Mutating a nanobody against a Rhizobium RelE/ParE family toxin

The target is a type II toxin-antitoxin system RelE/ParE family toxin from Rhizobium.

Target sequence: MIALEFDKRFRKAVIALDDESRRRAQKALKLFMENPRHPSLNFEVVLSSANYFTILVDRSRRILLEAIDVKIYRVFDIGSHDYIYRKYG

Starting nanobody, numbered sequentially along the chain: QVQLVESGGGLVQAGGSLRLSCAASGFTFSTHVMRWYRQAPGKEREWVAAIDSDDDDTYYADSVKGRFTISRDNAKNTVYLQMNSLKPEDTAVYYCNVLQLTRTGFGPTYWGQGTQVTVSA

In silico complex, binder last:
């Protein structure tokens, strides 16, 4: 099972999410921990040199992940495709 | 059993102030994120403010920045919302909420019963 580490940036974003968005983020992260290849996650590379990846939360939002060790990911941020690409790509 | 009890609501004229309190029990208060939400009639519940357990960092919705201040007293298991420069659009039921947010995951959330704030023009 994959282990997660929440960055302070992600904590701040989660604290401000509405209930539905928070539940969707929680569900996506739980699924990622159990099965990172699940089709609904669309797990893909953002910037390979930094080990940055995304998973889908819903139609408009992704979570930015950093692979920091075998089966350990830091959860960095959440936002739109454009926001994530601009900031981390 | 988690309990959150809001108080301090009431009727106030525009430009006035109110201080809301939320008394908490049934969990380790000092290690949980405390939040305020509000819900106006016919609208979805919206986030207002939060205070993180980690270093007591505070966060605010744009609509209340500079007017509202969240604070906590861990000795009394109480979170406060100081509301200044109130506007009619601040009229809503205000809810206290607890969020367990660890370094590695989310815990459950719990809601209070709410306290009515009415701001007259």
């Amino acid at each position: 099972m994959i282990a997660l580490e929440f960055d302070k940036r992600f904590r701040k974003a989660v604290i401000a999410l509405d209930d539905e968005s928070r539940r969707r983020a929680q569900k996506a992260l739980k699924l990622f921990m159990e099965n990172p290849r699940h089709p609904s996650l669309n797990f893909e590379v953002v910037l390979s040199s930094a080990n940055y990846f995304t998973i889908l939360v819903d139609r408009s939002r992704r979570i930015l992940l950093e692979a920091i060790d075998v089966k350990i990911y830091r959860v960095f941020d959440i936002g739109s495709h454009d926001y994530i690409y601009r900031k981390y790509g | 059993q988690v309990q959150l009890v809001e108080s301090g609501g009431g009727l106030v004229q525009a430009g006035g102030s109110l201080r809301l309190s939320c008394a908490a029990s049934g969990f380790t208060f000092s290690t949980h994120v405390m939040r305020w939400y509000r819900q106006a009639p016919g609208k979805e519940r919206e986030w207002v403010a939060a205070i993180d357990s980690d270093d007591d960092d505070t966060y605010y919705a744009d609509s209340v920045k500079g007017r509202f201040t969240i604070s906590r007293d861990n000795a009394k298991n109480t979170v406060y919302l100081q509301m200044n420069s109130l506007k009619p659009e601040d009229t809503a039921v205000y809810y206290c909420n607890v969020l367990q947010l660890t370094r590695t995951g989310f815990g459950p959330t719990y809601w209070g019963q709410g306290t009515q704030v009415t701001v007259s023009a």

All structures and binding outcomes here are computed predictions, not measurements.

The first step is Thr104→Ala in the binder's CDR3, where the threonine only grazes the target's Leu4 and Phe6. Carrying this mutation, the nanobody is predicted to bind about as well as the starting design, which remains the current lead. Alanine grazes the same residues, so the threonine's hydroxyl and methyl seem to add little.

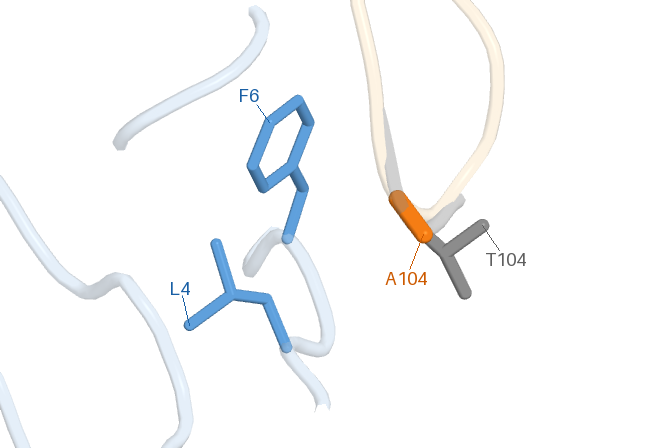
Thr104→Ala beside target Leu4 and Phe6, with the old side chain in gray, the new one in orange and target residues in blue. Dashes in these pictures mark polar contacts in a single prediction; the text goes by what most predictions agree on, which may be fewer bonds.

Next door, Gly105→Thr adds a side chain where the binder lightly brushes the target's Phe6. The predicted effect on binding is an improvement, and this variant becomes the current lead. Threonine also just brushes Phe6, while the binder's Leu101 loses its contact with target Ile15. The contacts do not explain the gain, though replacing a flexible glycine may steady the loop.

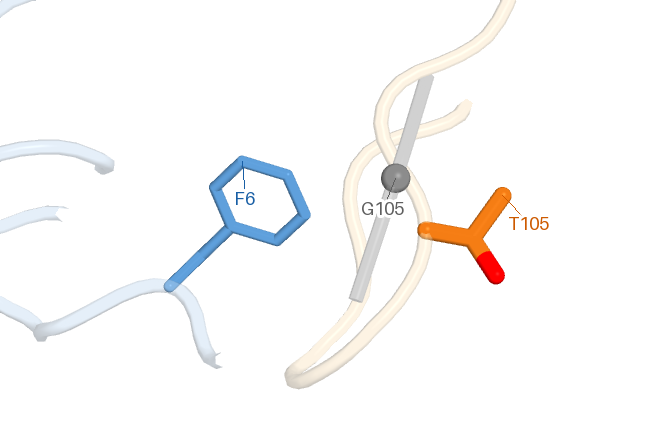
Gly105→Thr near target Phe6.

Gln100→Ile changes a CDR3 residue that has no consistent contact with the target. The mutation decreases the predicted affinity and is dropped. Isoleucine makes no contact either, but CDR2 is disturbed: Asp52 switches its salt bridge from target Arg11 to Lys12, Asp57 loses its bridge to target Lys8, and Tyr59 comes away from target Lys12. The cost appears to be indirect.

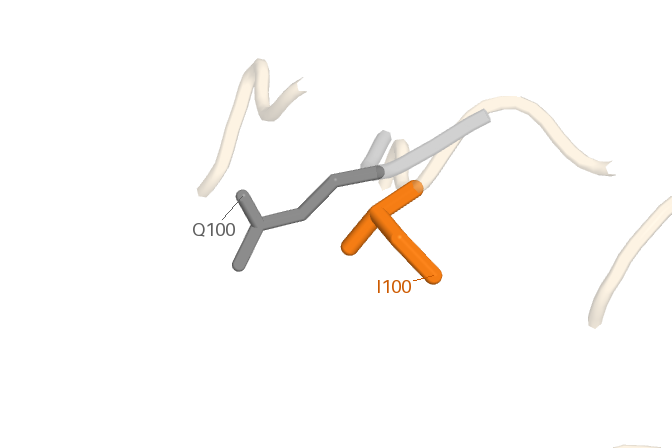
Gln100→Ile, with no target residue near enough to be drawn.

Pro108→Leu replaces a CDR3 proline at the fringe of the target's Arg22 and Gln26. Versus the current lead, this variant is expected to be the weaker binder, so proline stays. Leucine loses even those light contacts. Proline's ring restricts the backbone and may help hold the loop against the target.

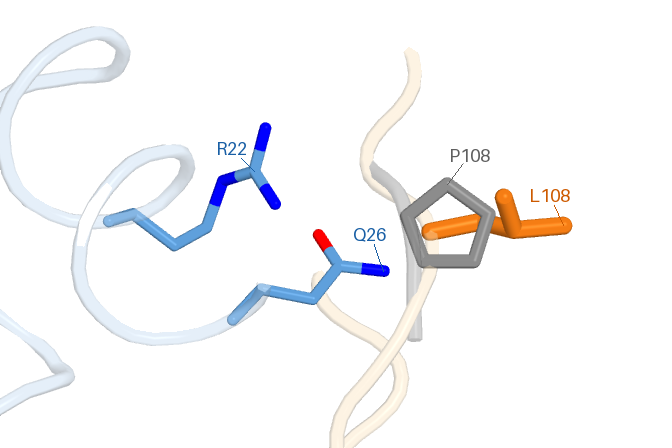
Pro108→Leu near target Arg22 and Gln26.

In CDR2, Tyr59→Trp enlarges an aromatic side chain that rests on the target's Lys12 and Ile15. With tryptophan, the nanobody is predicted to bind about as well as the current lead, and tyrosine is kept. The larger ring holds both contacts and reaches target Lys8 as well. Either aromatic seems adequate for this surface.

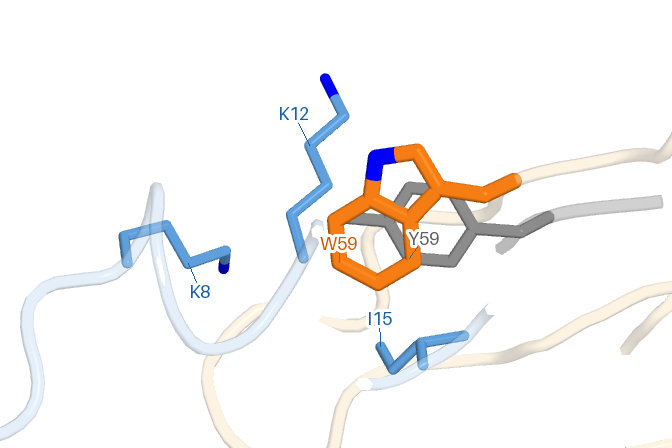
Tyr59→Trp with target Lys8, Lys12 and Ile15.

Gly107→Leu alters a CDR3 residue whose backbone hydrogen-bonds to the target's Gln26. Judged against the current lead, the effect is a large reduction in predicted binding, and the mutation is discarded. The hydrogen bond disappears, and leucine only skims target Arg22 and Gln26. The binder's Leu101 and Pro108 gain contacts with target Phe10 and Gln26 respectively, but its Phe106 leaves target Val14 and its Tyr59 leaves target Lys12. The loop may need glycine's small size or backbone freedom to sit this close.

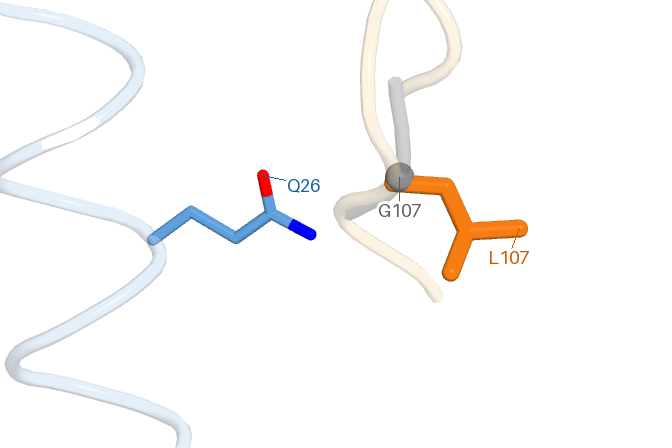
Gly107→Leu beside target Gln26.

Leu99→Ile swaps isomers at a CDR3 position in marginal contact with the target's Val14 and Arg22. The change leaves predicted affinity essentially unaltered and is not carried forward. Isoleucine sits more firmly against Arg22, while the binder's Asp52 loses its salt bridge to target Arg11. The two effects may offset each other.

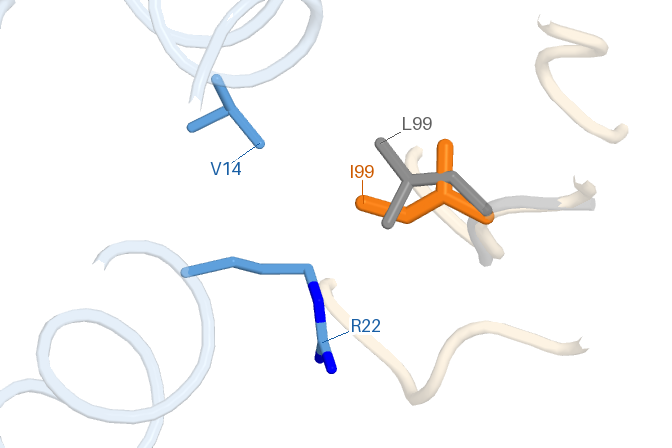
Leu99→Ile near target Val14 and Arg22.

Phe106→Gly removes a CDR3 ring that lies among the target's Phe6, Phe10, Val14, Arg22, Ala25, Gln26 and Leu29, at a position whose backbone also hydrogen-bonds to Gln26. This variant is predicted to be a far weaker binder than the current lead, and it is set aside. Its placement on the target is too uncertain for new contacts to be described. The ring likely anchors the complex by filling a largely hydrophobic pocket, which glycine would leave empty.

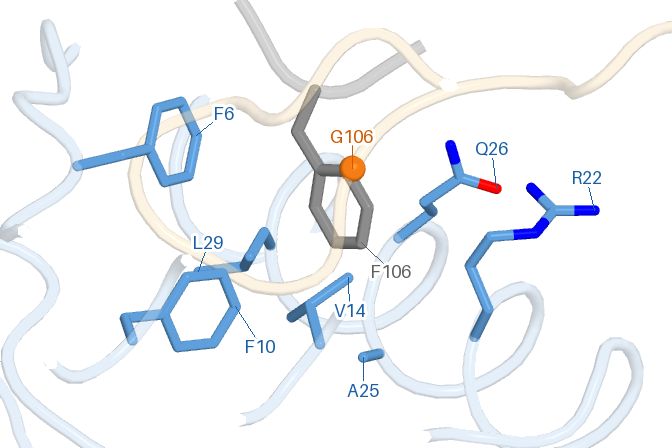
Phe106→Gly overlaid on the earlier design's pose, among target Phe6, Phe10, Val14, Arg22, Ala25, Gln26 and Leu29.

Thr102→Leu changes a CDR3 residue that hydrogen-bonds to the target's Arg11 through its backbone. Carrying leucine, the nanobody is predicted to be a weaker binder than the current lead, so threonine is retained. The hydrogen bond survives, and the binder's Arg35 and Leu101 both gain contact with target Ile15, so the contacts leave the decline unexplained. A compact, beta-branched residue may suit the loop's shape better.

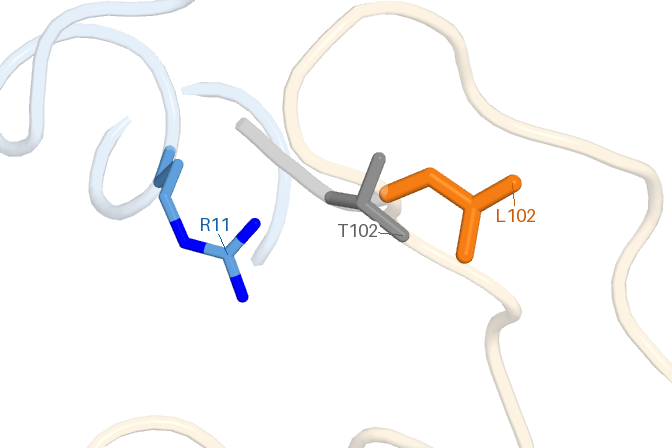
Thr102→Leu beside target Arg11.

Gly107→Gln puts a polar side chain on the CDR3 position whose backbone bonds to the target's Gln26. The predicted effect is a reduction in binding, and the current lead stands. As with leucine, the hydrogen bond is lost, the new residue only skims target Arg22 and Gln26, and the binder's Phe106 leaves target Val14. New contacts from the binder's Val33, Arg35 and Leu101 apparently do not compensate. Since polar and nonpolar replacements share these losses, having a side chain here at all may be the problem.

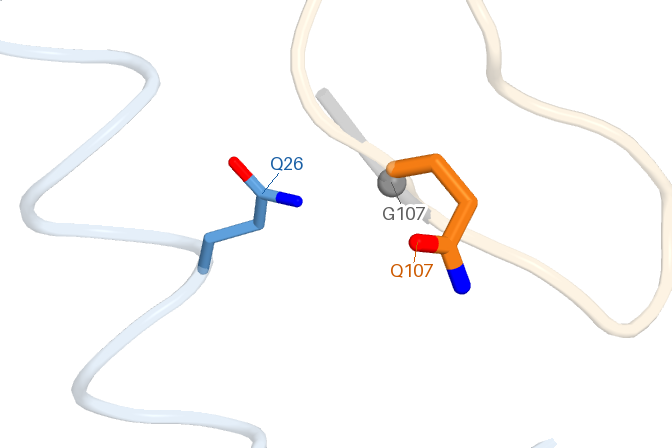
Gly107→Gln beside target Gln26.

Thr109→Ile replaces a CDR3 threonine that leans on the target's Arg22. The mutation lowers the predicted affinity and is not adopted. Isoleucine leans on Arg22 too, so the contacts give no clear reason. A small polar residue may be more at home than a larger, greasy one beside the charged target residues Asp19 and Arg22.

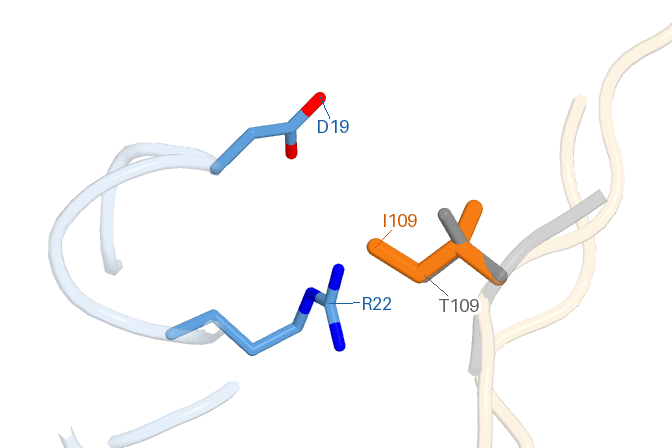
Thr109→Ile near target Asp19 and Arg22.

Thr102→Arg brings a long, positive side chain to the CDR3 residue whose backbone bonds to the target's Arg11. Versus the current lead, this variant is expected to be the weaker binder, and it is dropped. The hydrogen bond is gone, leaving only glancing contact with target Phe6 and Arg11. Charge repulsion could contribute, but neutral leucine also lowers predicted binding, so a preference for threonine's compact shape better covers both results.

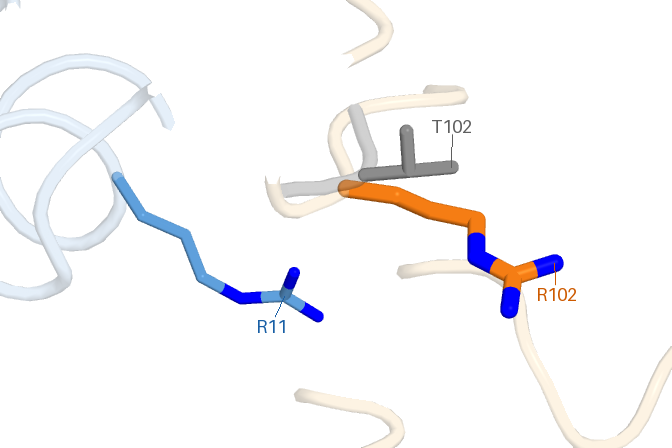
Thr102→Arg beside target Arg11.

Phe106→Ser puts a small polar residue in place of the CDR3 ring that sits between the target's Phe6, Phe10, Val14 and Leu29. With serine, the nanobody is predicted to be a much weaker binder than the current lead, so phenylalanine stays. Serine hydrogen-bonds to target Arg22 and Gln26 and keeps the backbone bond, but it reaches none of the hydrophobic pocket residues. The binder's Thr109 also leaves target Arg22, while its Arg35 and Leu101 pick up target Ile15. Together with the glycine result, this suggests that the pocket needs filling and that hydrogen bonds at its rim are a poor substitute.

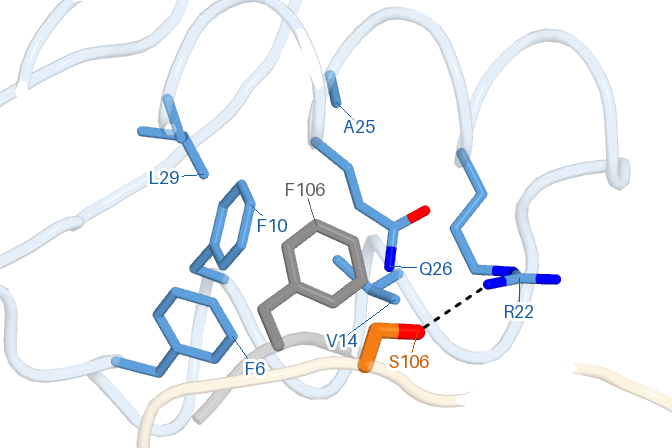
Phe106→Ser among target Phe6, Phe10, Val14, Arg22, Ala25, Gln26 and Leu29.

Thr109→Tyr places an aromatic ring at the CDR3 position that rests on the target's Arg22. Judged against the current lead, the predicted effect is a reduction in binding, and threonine is kept. Tyrosine lies against target Asp19 instead of Arg22. Isoleucine holds the Arg22 contact and is also disfavored, so added bulk is the more plausible common cause.

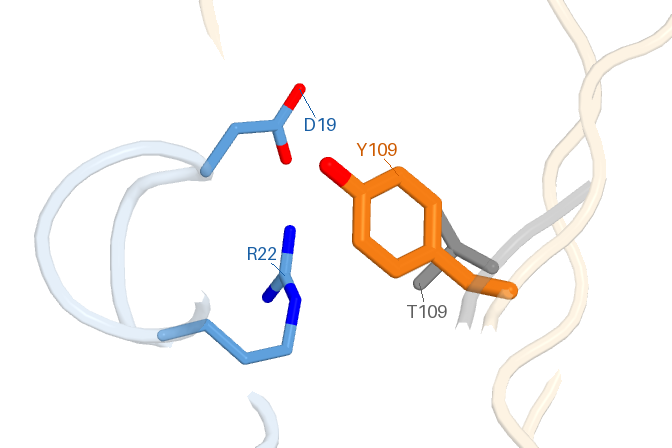
Thr109→Tyr near target Asp19 and Arg22.

In CDR2, Asp54→Glu lengthens an acidic side chain that only just reaches the target's Lys8 and Arg11. The change increases the predicted affinity, and the variant becomes the current lead. Glutamate lies along Arg11 and forms a salt bridge with it. The extra methylene probably gives the same negative charge the reach it needs.

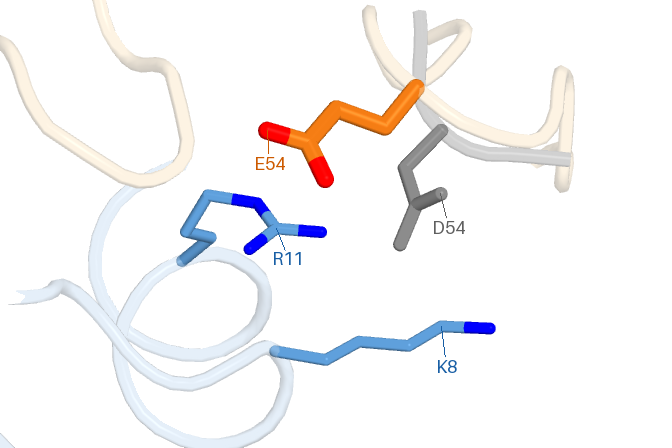
Asp54→Glu near target Lys8 and Arg11.

Ser53→Gly trims the neighboring CDR2 residue, which makes no lasting contact with the target. Versus the current lead, this variant is expected to be the stronger binder, and it takes over. Glycine makes no contact itself, but the binder's Asp55 now rests against target Lys8, and its Tyr59 hydrogen-bonds to the same lysine. The added backbone freedom may let CDR2 settle around that residue.

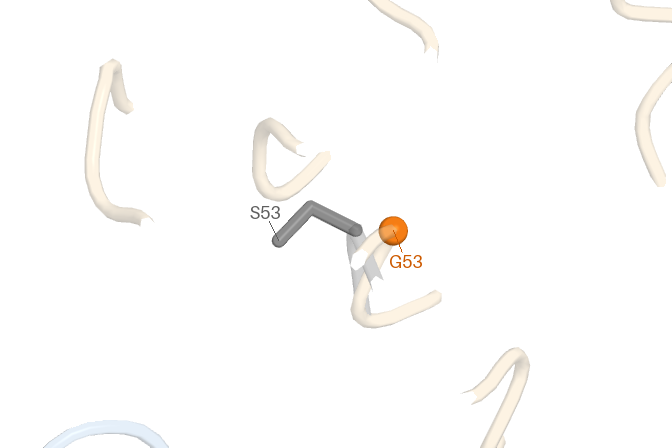
Ser53→Gly, with no target residue within drawing range.

The best design overall carries Ser53→Gly, Asp54→Glu and Gly105→Thr. It is predicted to bind far better than the starting nanobody, and its interface is modelled with confidence.

Final sequence: QVQLVESGGGLVQAGGSLRLSCAASGFTFSTHVMRWYRQAPGKEREWVAAIDGEDDDTYYADSVKGRFTISRDNAKNTVYLQMNSLKPEDTAVYYCNVLQLTRTTFGPTYWGQGTQVTVSA

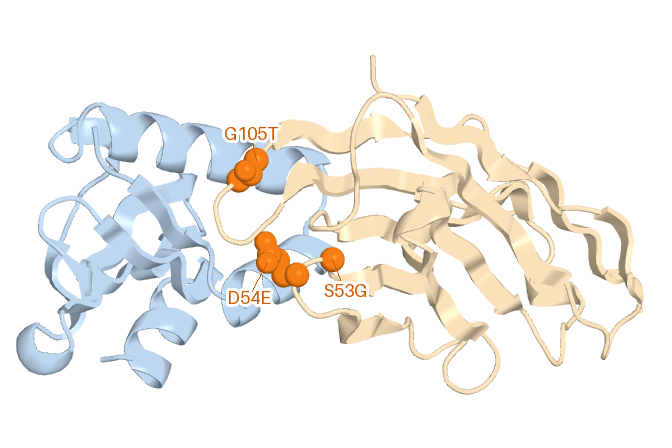
The whole final complex, with the target in pale blue, the binder in pale orange and the side chains that differ from the start as orange spheres.

For this target, the predictions favor a hydrophobic anchor in CDR3. The binder's Phe106 fills the pocket lined by target Phe6, Phe10, Val14, Ala25 and Leu29, and its Leu101 covers target Phe6, Arg11 and Val14. Backbone hydrogen bonds flank the anchor, from binder Arg103 to target Phe6 and from binder Gly107 to target Gln26. Nearby, the binder's Val33, Trp47, Ala50 and Tyr59 surround target Ile15, with tyrosine and tryptophan about equally suited to position 59.

The predictions also favor an acidic CDR2 facing the target's basic helix. In the final model, binder Asp52 forms a salt bridge with target Arg11, and binder Asp55 and Asp57 form bridges with target Lys8. Binder Glu54 still lies along Arg11, although its own salt bridge is no longer seen.

Binder residues with little or no contact matter too, probably by shaping the loops: the preferred ones are Gly53, Gln100, Thr105 and Pro108, while the substitutions tried at 99 and 104 make little difference. The mutations predicted to cost most are shrinking Phe106 and putting leucine at 107, where glutamine is also disfavored. The predictions likewise argue against larger side chains in place of the binder's Thr102 and Thr109.